The target is HisH, a bacterial subunit of imidazole glycerol phosphate synthase: MMIAIIDYNSGNVGSVKNAVERLGFECIVTANAKMILEAEKVIFPGQGRAGSSMEQMKATGLDKVIKSIKNPFLGICLGMQLLSDFSEEDSTKGLSVIEGSVERLDVDLKVPHIGWNKVSLRKIDPLMKGVQDGSFFYFAHSYYFKAKLQNEVAVTNYGRCFASVVHKDNFYGVQFHPEKSGSSGEQLLNNFLNL

The starting nanobody, numbered sequentially like the target, is: QVQLQESGGGLVQAGGSLRLSCAASGQTSSILLVGWFRQAPGKEREFVALIIWKTGNTYYADSVQGRFTISRDNAETTVYLQMNSLKPEDTAVYYCAAVLTNDTNTKVLYAYWGQGTQVTVSS

This is the structural model for those sequences.
Amino acid sequence: MMIAIIDYNSGNVGSVKNAVERLGFECIVTANAKMILEAEKVIFPGQGRAGSSMEQMKATGLDKVIKSIKNPFLGICLGMQLLSDFSEEDSTKGLSVIEGSVERLDVDLKVPHIGWNKVSLRKIDPLMKGVQDGSFFYFAHSYYFKAKLQNEVAVTNYGRCFASVVHKDNFYGVQFHPEKSGSSGEQLLNNFLNL
Amino acid sequence: QVQLQESGGGLVQAGGSLRLSCAASGQTSSILLVGWFRQAPGKEREFVALIIWKTGNTYYADSVQGRFTISRDNAETTVYLQMNSLKPEDTAVYYCAAVLTNDTNTKVLYAYWGQGTQVTVSS
């Protein structure tokens, strides 16, 4: 089984790579279309800003390659948010593979939302198998995905309630960082890698 | 080992049409996708169109959607870019690029590139 971890501009995906390898899976960090298209699972970790990320992907057509993927795909943090139709960050049109928009956290709490917080399950989903309702995950974000209810797997409260896990077709997204979320994060990653 | 060669460029009046060809030669394994790119003077190279070989699905940059069509021949050794309703803004060197099943370079989206063909659209 080959797992592709998309890295198109930085090489800063070591934590995700290490987490996958600790679970006993072979993976490759790549921007190459062959490796992405042939991979049995694809992970798209997020870093940086929505605008520059989409601009870089559009310049090469990587956005179209991602949209063509039929195998399981996991977007992490920014990678989840880019699955949306639109992000307020840099007024960015997303990949439009999961309906909804990304909006800035406008709450009476510290922004960015940084730290451990609960994830509340809204429906049964293979990604969350063995993850208890109310389990804690590590968050670090200033924007949130306002998703359609049918695509919301789990939610989190931080001054407002937002989608922390989304799923539509072969595309999964998590707002938190499972690679930094201890045993709950490892369980989620293991579930994804065994789909 | 694989070589890509573009042809079909030239001078055309605004509103006109051109068809570009990208021929693959040499020892080729199965093609996974082919893309067209362009680079205008003083600008970065930008995506134009791609075709996914296995499915035949085609995708286009917003700026060319509805005007350009990517296709392939029956022998699947030549890829075309039909460019209609051309505008002066389409003036650029056009490149084809390919992804093959034997590609080992992990750091680039497309490992194989042609030399380019000039398209000039006069007003």

All structures and binding changes described here are computed, not measured in the laboratory.

## Step 1: Leu50 and Leu109

Binding with leucine 50 to histidine and leucine 109 to isoleucine is predicted to worsen sharply against the parent (the best design so far), which is kept. In the parent, CDR2 Leu50 rests against target Lys64, while CDR3 Leu109 packs against target Ala33, Thr60 and Leu62. The variant has no reliable placement, and neither swap can be blamed individually.

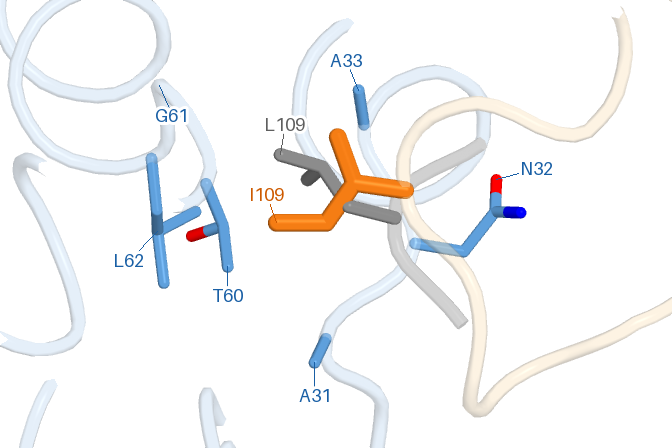
Leucine 109 to isoleucine near target Ala33, Thr60 and Leu62, with the old side chain gray, the new orange and target residues blue. Here and below, any dashes link polar atoms that lie close in one sampled model; the text follows the consensus of the predictions, so the two can differ.

## Step 2: Leu33 and Tyr59

Binding-wise, the variant with leucine 33 to isoleucine and tyrosine 59 to proline is predicted to be severely impaired, and is dropped. CDR1 Leu33 only grazes the target, whereas CDR2 Tyr59 lies against target Lys64 and Ser68. No convincing complex forms, perhaps because proline removes that aromatic surface and constrains the backbone.

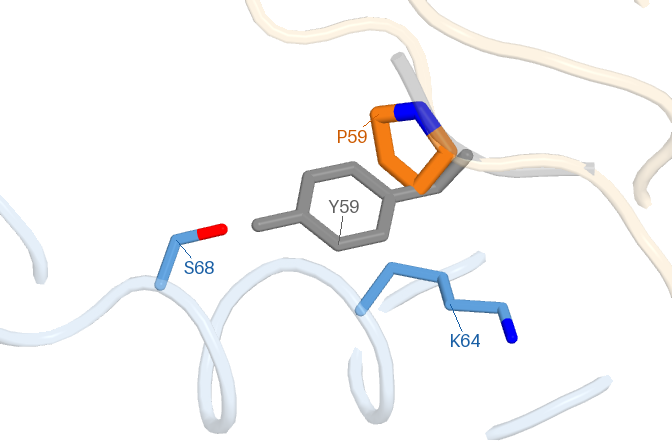
Tyrosine 59 to proline near target Lys64 and Ser68.

## Step 3: Ile52 and Tyr110

Combining isoleucine 52 to leucine with tyrosine 110 to histidine appears highly detrimental to predicted binding, so the parent stays. CDR2 Ile52 contacts target Ser68, and CDR3 Tyr110 hydrogen-bonds to the backbone of target Thr60. Histidine may be too short for that bond, but the variant's position is uncertain.

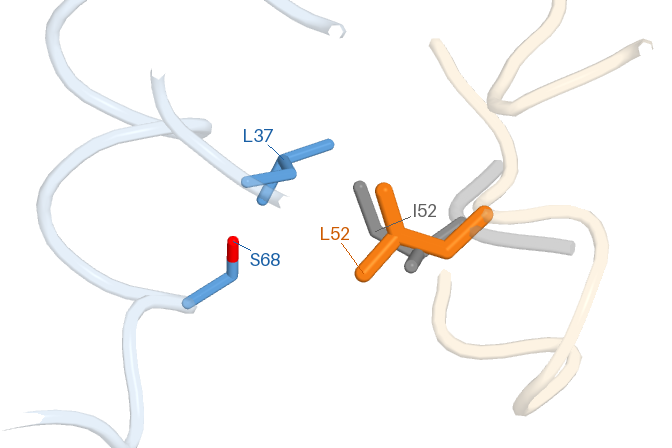
Isoleucine 52 to leucine, overlaid on the parent's pose, with target Leu37 and Ser68.

## Step 4: Tyr110

Once tyrosine 110 to glutamine is introduced, the modelled interaction weakens greatly, and the swap is discarded. No dependable pose remains. Glutamine can donate hydrogen bonds, so polarity alone seems insufficient: reaching target Thr60 may require a large, rigid ring.

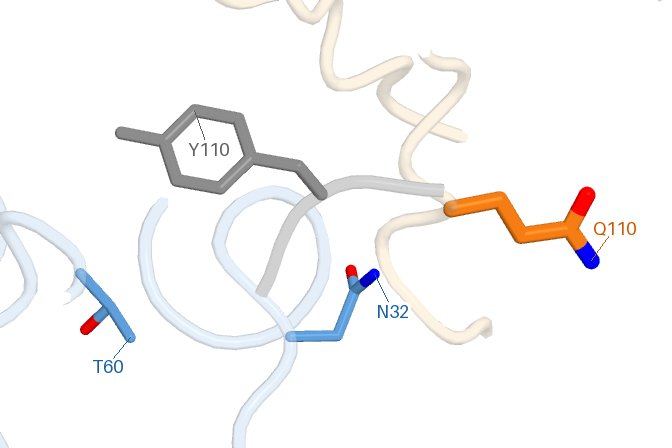
Tyrosine 110 to glutamine, overlaid on the parent's pose, with target Asn32 and Thr60.

## Step 5: Leu109

With leucine 109 to valine, predicted affinity rises, and the variant becomes the parent. Valine keeps the backbone hydrogen bond with target Ala33 and the contact with Thr60, but trades packing on Ala33 and Leu62 for Ala31. Binder Leu33 now meets target Leu37, and binder Tyr110 packs against Thr60, suggesting that the smaller side chain permits a closer fit.

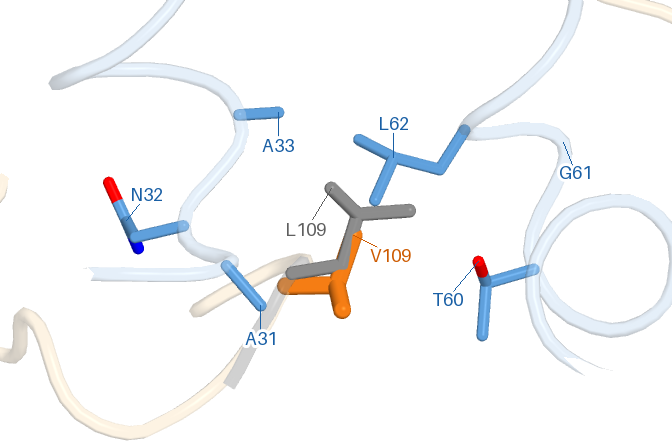
Leucine 109 to valine among target Ala31, Ala33, Thr60 and Leu62.

## Step 6: Leu32 and Asp103

The variant with leucine 32 to arginine and aspartate 103 to serine shows far poorer predicted binding and is rejected. CDR1 Leu32 and CDR3 Asp103 both pack against target Lys34 in the parent. The variant cannot be placed reliably, possibly because adding positive charge and removing negative charge is unfavorable beside a lysine.

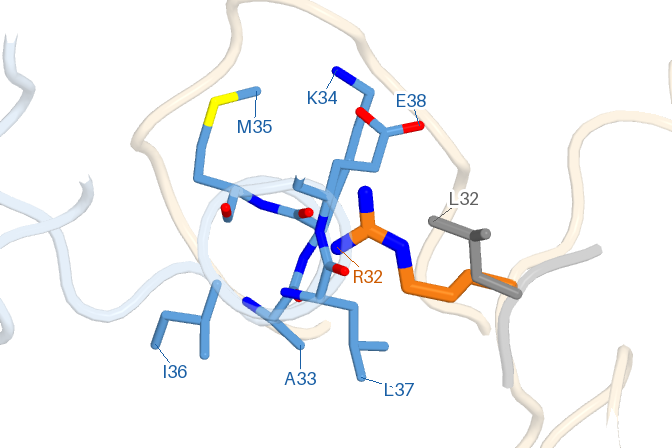
Leucine 32 to arginine, overlaid on the parent's pose, near target Lys34 and Glu38.

## Step 7: Tyr110

Binding with tyrosine 110 to tryptophan is predicted to improve, and the swap is carried forward. Tryptophan preserves the hydrogen bond to the target Thr60 backbone, presumably through its ring NH. Packing on Thr60 recedes, as do the contacts of binder Leu32 with target Glu38 and binder Ile52 with target Ser68, so the contacts alone do not explain the gain.

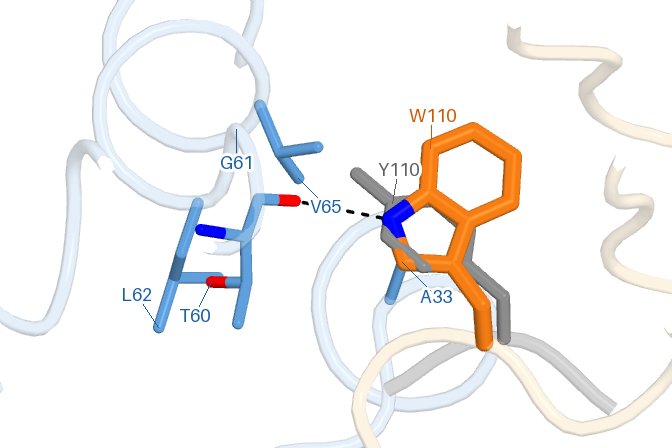
Tyrosine 110 to tryptophan near target Ala33, Thr60 and Leu62.

## Step 8: Thr106 and Val109

The variant with threonine 106 to proline and valine 109 to leucine is heavily impaired in predicted binding, and the parent stands. Proline keeps this CDR3 position's backbone bonds to target Thr30 and Ala31 and adds one to Asn32, but loses packing on Ile28. Leu109 lacks the backbone bond with target Ala33. Since leucine made that bond in the starting design, proline may be distorting the loop.

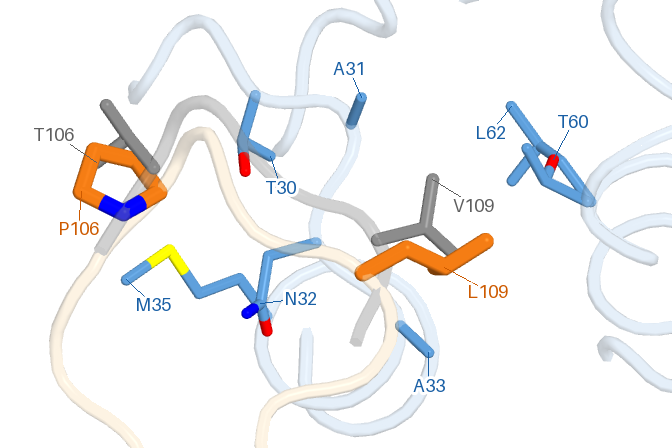
Threonine 106 to proline and valine 109 to leucine, with target Thr30, Ala31, Asn32 and Ala33.

## Step 9: Val108 and Ala111

Pairing valine 108 to threonine with alanine 111 to serine appears beneficial to predicted binding, and both swaps enter the parent. Thr108 retains the backbone bond to target Asn32, and Ser111 hydrogen-bonds to the same residue, where alanine had no lasting contact. Binder Asn105 releases Asn32, and binder Thr106 leaves target Met35. Small hydroxyl groups plausibly suit the asparagine, though neither swap is tested alone.

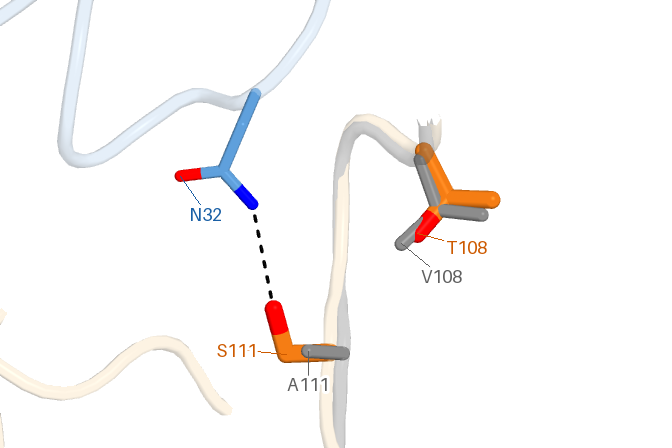
Valine 108 to threonine and alanine 111 to serine beside target Asn32.

## Step 10: Tyr59

Once tyrosine 59 to threonine is introduced, the modelled interaction weakens, so tyrosine stays. Threonine still touches target Lys64 but no longer reaches Ser68. The long aromatic side chain seems better able to span these neighboring helical turns.

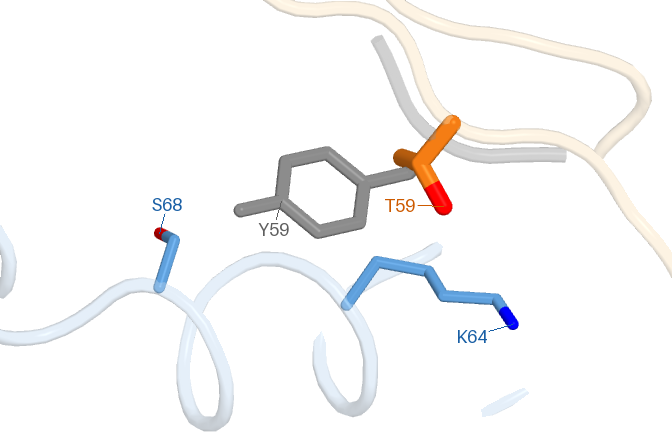
Tyrosine 59 to threonine near target Lys64 and Ser68.

## Step 11: Ile52 and Asp103

With isoleucine 52 to alanine and aspartate 103 to arginine, predicted affinity falls steeply, and neither swap is kept. Ile52 now only brushes target Ser68, while Asp103 packs against target Lys34 and bonds to it through its backbone. Repulsion between arginine and that lysine is plausible, but no trustworthy pose is available to support it.

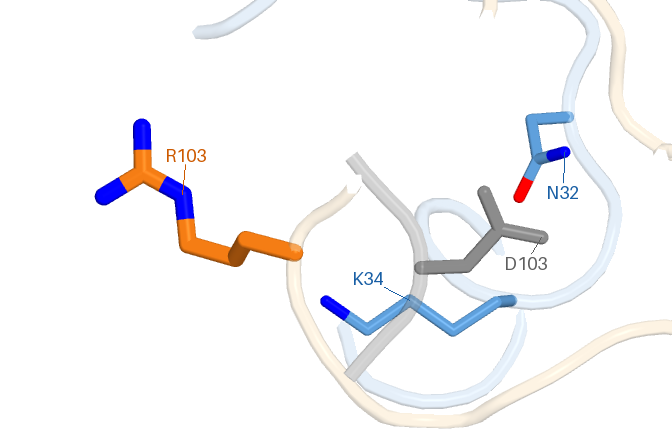
Aspartate 103 to arginine, overlaid on the parent's pose, with target Asn32 and Lys34.

## Step 12: Trp53 and Leu100

The variant with tryptophan 53 to phenylalanine and leucine 100 to glutamine shows better predicted binding and becomes the parent. CDR2 position 53 makes no persistent target contact with either side chain, and CDR3 position 100 only skims target Lys34. Binder Tyr60 loses a backbone bond to target Lys64. These contacts leave the improvement unexplained.

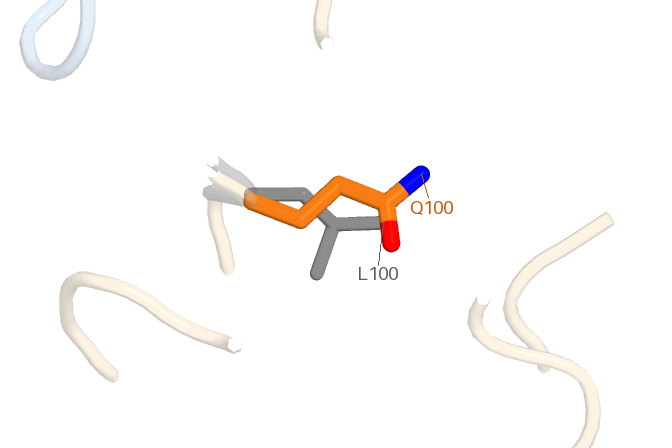
Leucine 100 to glutamine, with no target residue near enough to draw.

## Step 13: Leu32

Binding with leucine 32 to isoleucine is predicted to hold roughly steady, and the parent is retained. Both isomers pack against target Lys34 and Glu38, consistent with their matching size and hydrophobicity. Elsewhere, binder Asn105 regains its backbone bond to target Asn32, while framework Phe47 loses its own to target Ala59.

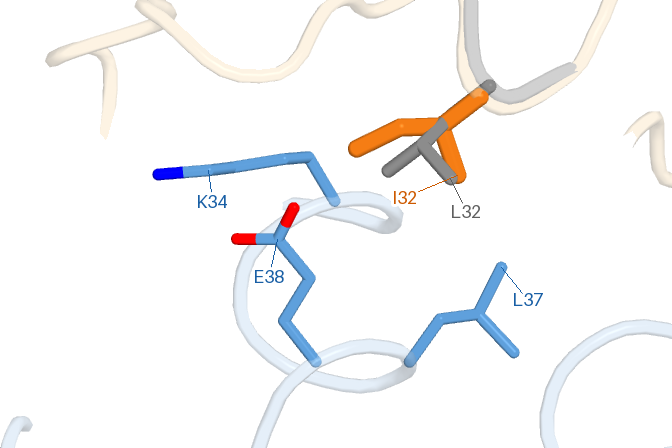
Leucine 32 to isoleucine near target Lys34, Leu37 and Glu38.

## Step 14: Leu50 and Asn105

Predicted binding is badly impaired in the variant with leucine 50 to tyrosine and asparagine 105 to glutamate, which is set aside. Leu50 packs against target Lys64, whereas CDR3 Asn105 is peripheral. The variant finds no clear pose. As in step 1, a polar ring may fit poorly at position 50, but both tests include a second swap.

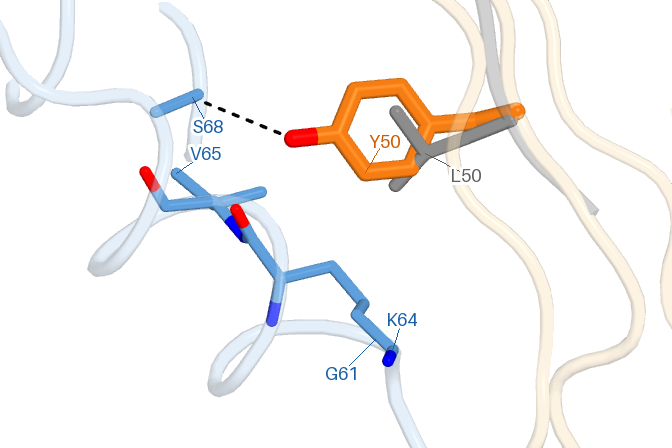
Leucine 50 to tyrosine near target Gly61, Lys64 and Val65.

## Step 15: Tyr59 and Thr106

Together, tyrosine 59 to valine and threonine 106 to lysine appear very detrimental to predicted binding, leaving the parent unchanged. No credible complex is modelled. Valine, like threonine, is probably too short to reach target Ser68, and lysine may unsettle the place where Thr106 meets target Ile28, Thr30 and Ala31.

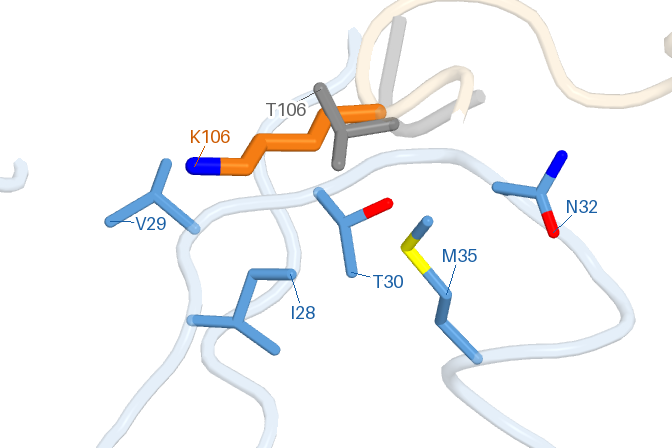
Threonine 106 to lysine near target Ile28, Thr30 and Asn32.

## Step 16: Leu32

Once leucine 32 to tryptophan is introduced, the modelled interaction weakens substantially, and leucine stays. Tryptophan adds packing on target Leu37 and a hydrogen bond to Glu38, and binder Asp62 gains a salt bridge with target Lys64. However, binder Asp103 loses its backbone bond to target Lys34. The bulky ring may displace CDR3, outweighing the added contacts.

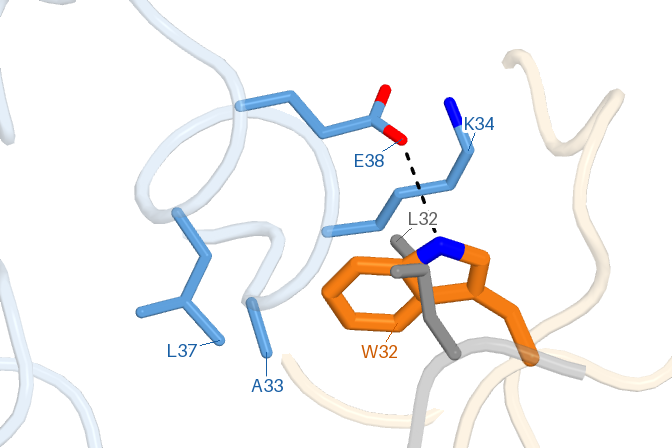
Leucine 32 to tryptophan near target Lys34, Leu37 and Glu38.

## Step 17: Trp110

With tryptophan 110 to leucine, predicted affinity drops sharply, so tryptophan is kept. Leucine's side chain cannot hydrogen-bond to the target Thr60 backbone, and the pose becomes uncertain. Taken with glutamine, this suggests that the site needs both a large ring and a donor.

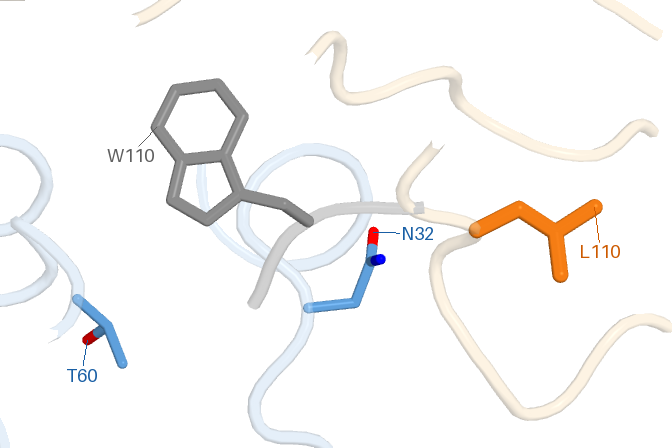
Tryptophan 110 to leucine, overlaid on the parent's pose, with target Asn32 and Thr60.

## Step 18: Ile52

The isoleucine 52 to arginine variant shows much poorer predicted binding and is not adopted. Arginine hydrogen-bonds to the backbone of target Ser68, which isoleucine scarcely touches. That bond does not explain the loss, which may reflect the cost of confining a long, charged side chain.

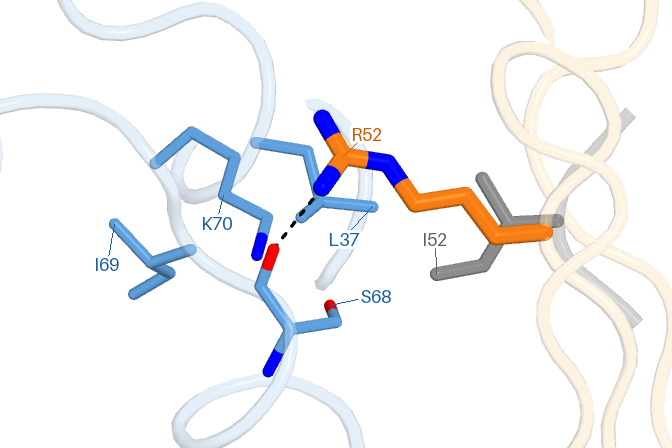
Isoleucine 52 to arginine near target Leu37, Ser68 and Lys70.

## What the target favors

The best design, from step 12, has a confidently modelled interface and far better predicted binding than the start. It carries Phe53, Gln100, Thr108, Val109, Trp110 and Ser111: QVQLQESGGGLVQAGGSLRLSCAASGQTSSILLVGWFRQAPGKEREFVALIIFKTGNTYYADSVQGRFTISRDNAETTVYLQMNSLKPEDTAVYYCAAVQTNDTNTKTVWSYWGQGTQVTVSS

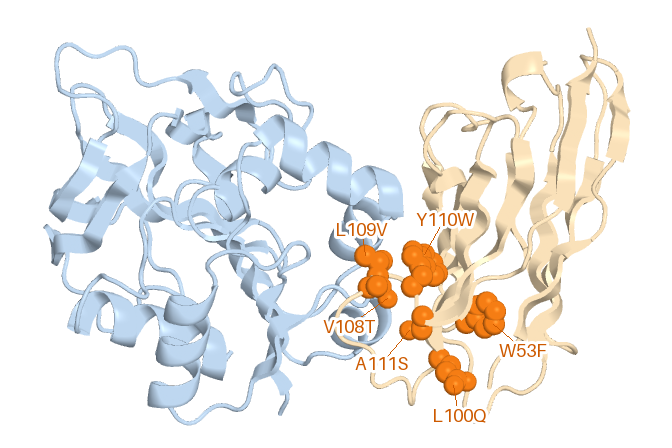
The final complex, with the target pale blue, the binder pale orange and changed side chains as orange spheres.

The predictions favor a CDR3 whose backbone, at positions 101, 103, 106, 108 and 109, hydrogen-bonds along target Thr30 to Lys34. They prefer compact valine at 109 and a large aromatic donor at 110, with tryptophan ahead of tyrosine. Small hydroxyl side chains at 108 and 111 are favored as a pair beside target Asn32.

Around this loop, binder position 32 suits a medium aliphatic residue against target Lys34 and Glu38, and position 59 suits tyrosine across target Lys64 and Ser68. Binder Phe37, Phe47 and Leu50 supply further packing around target Thr60 to Lys64, although the phenylalanines are never varied.

The predictions disfavor tryptophan at 32, arginine at 52, a short side chain at 59, and glutamine or leucine at 110. Evidence against replacing binder Leu50, Asp103 or Thr106 comes only from paired swaps. Additional contacts do not by themselves improve predicted binding.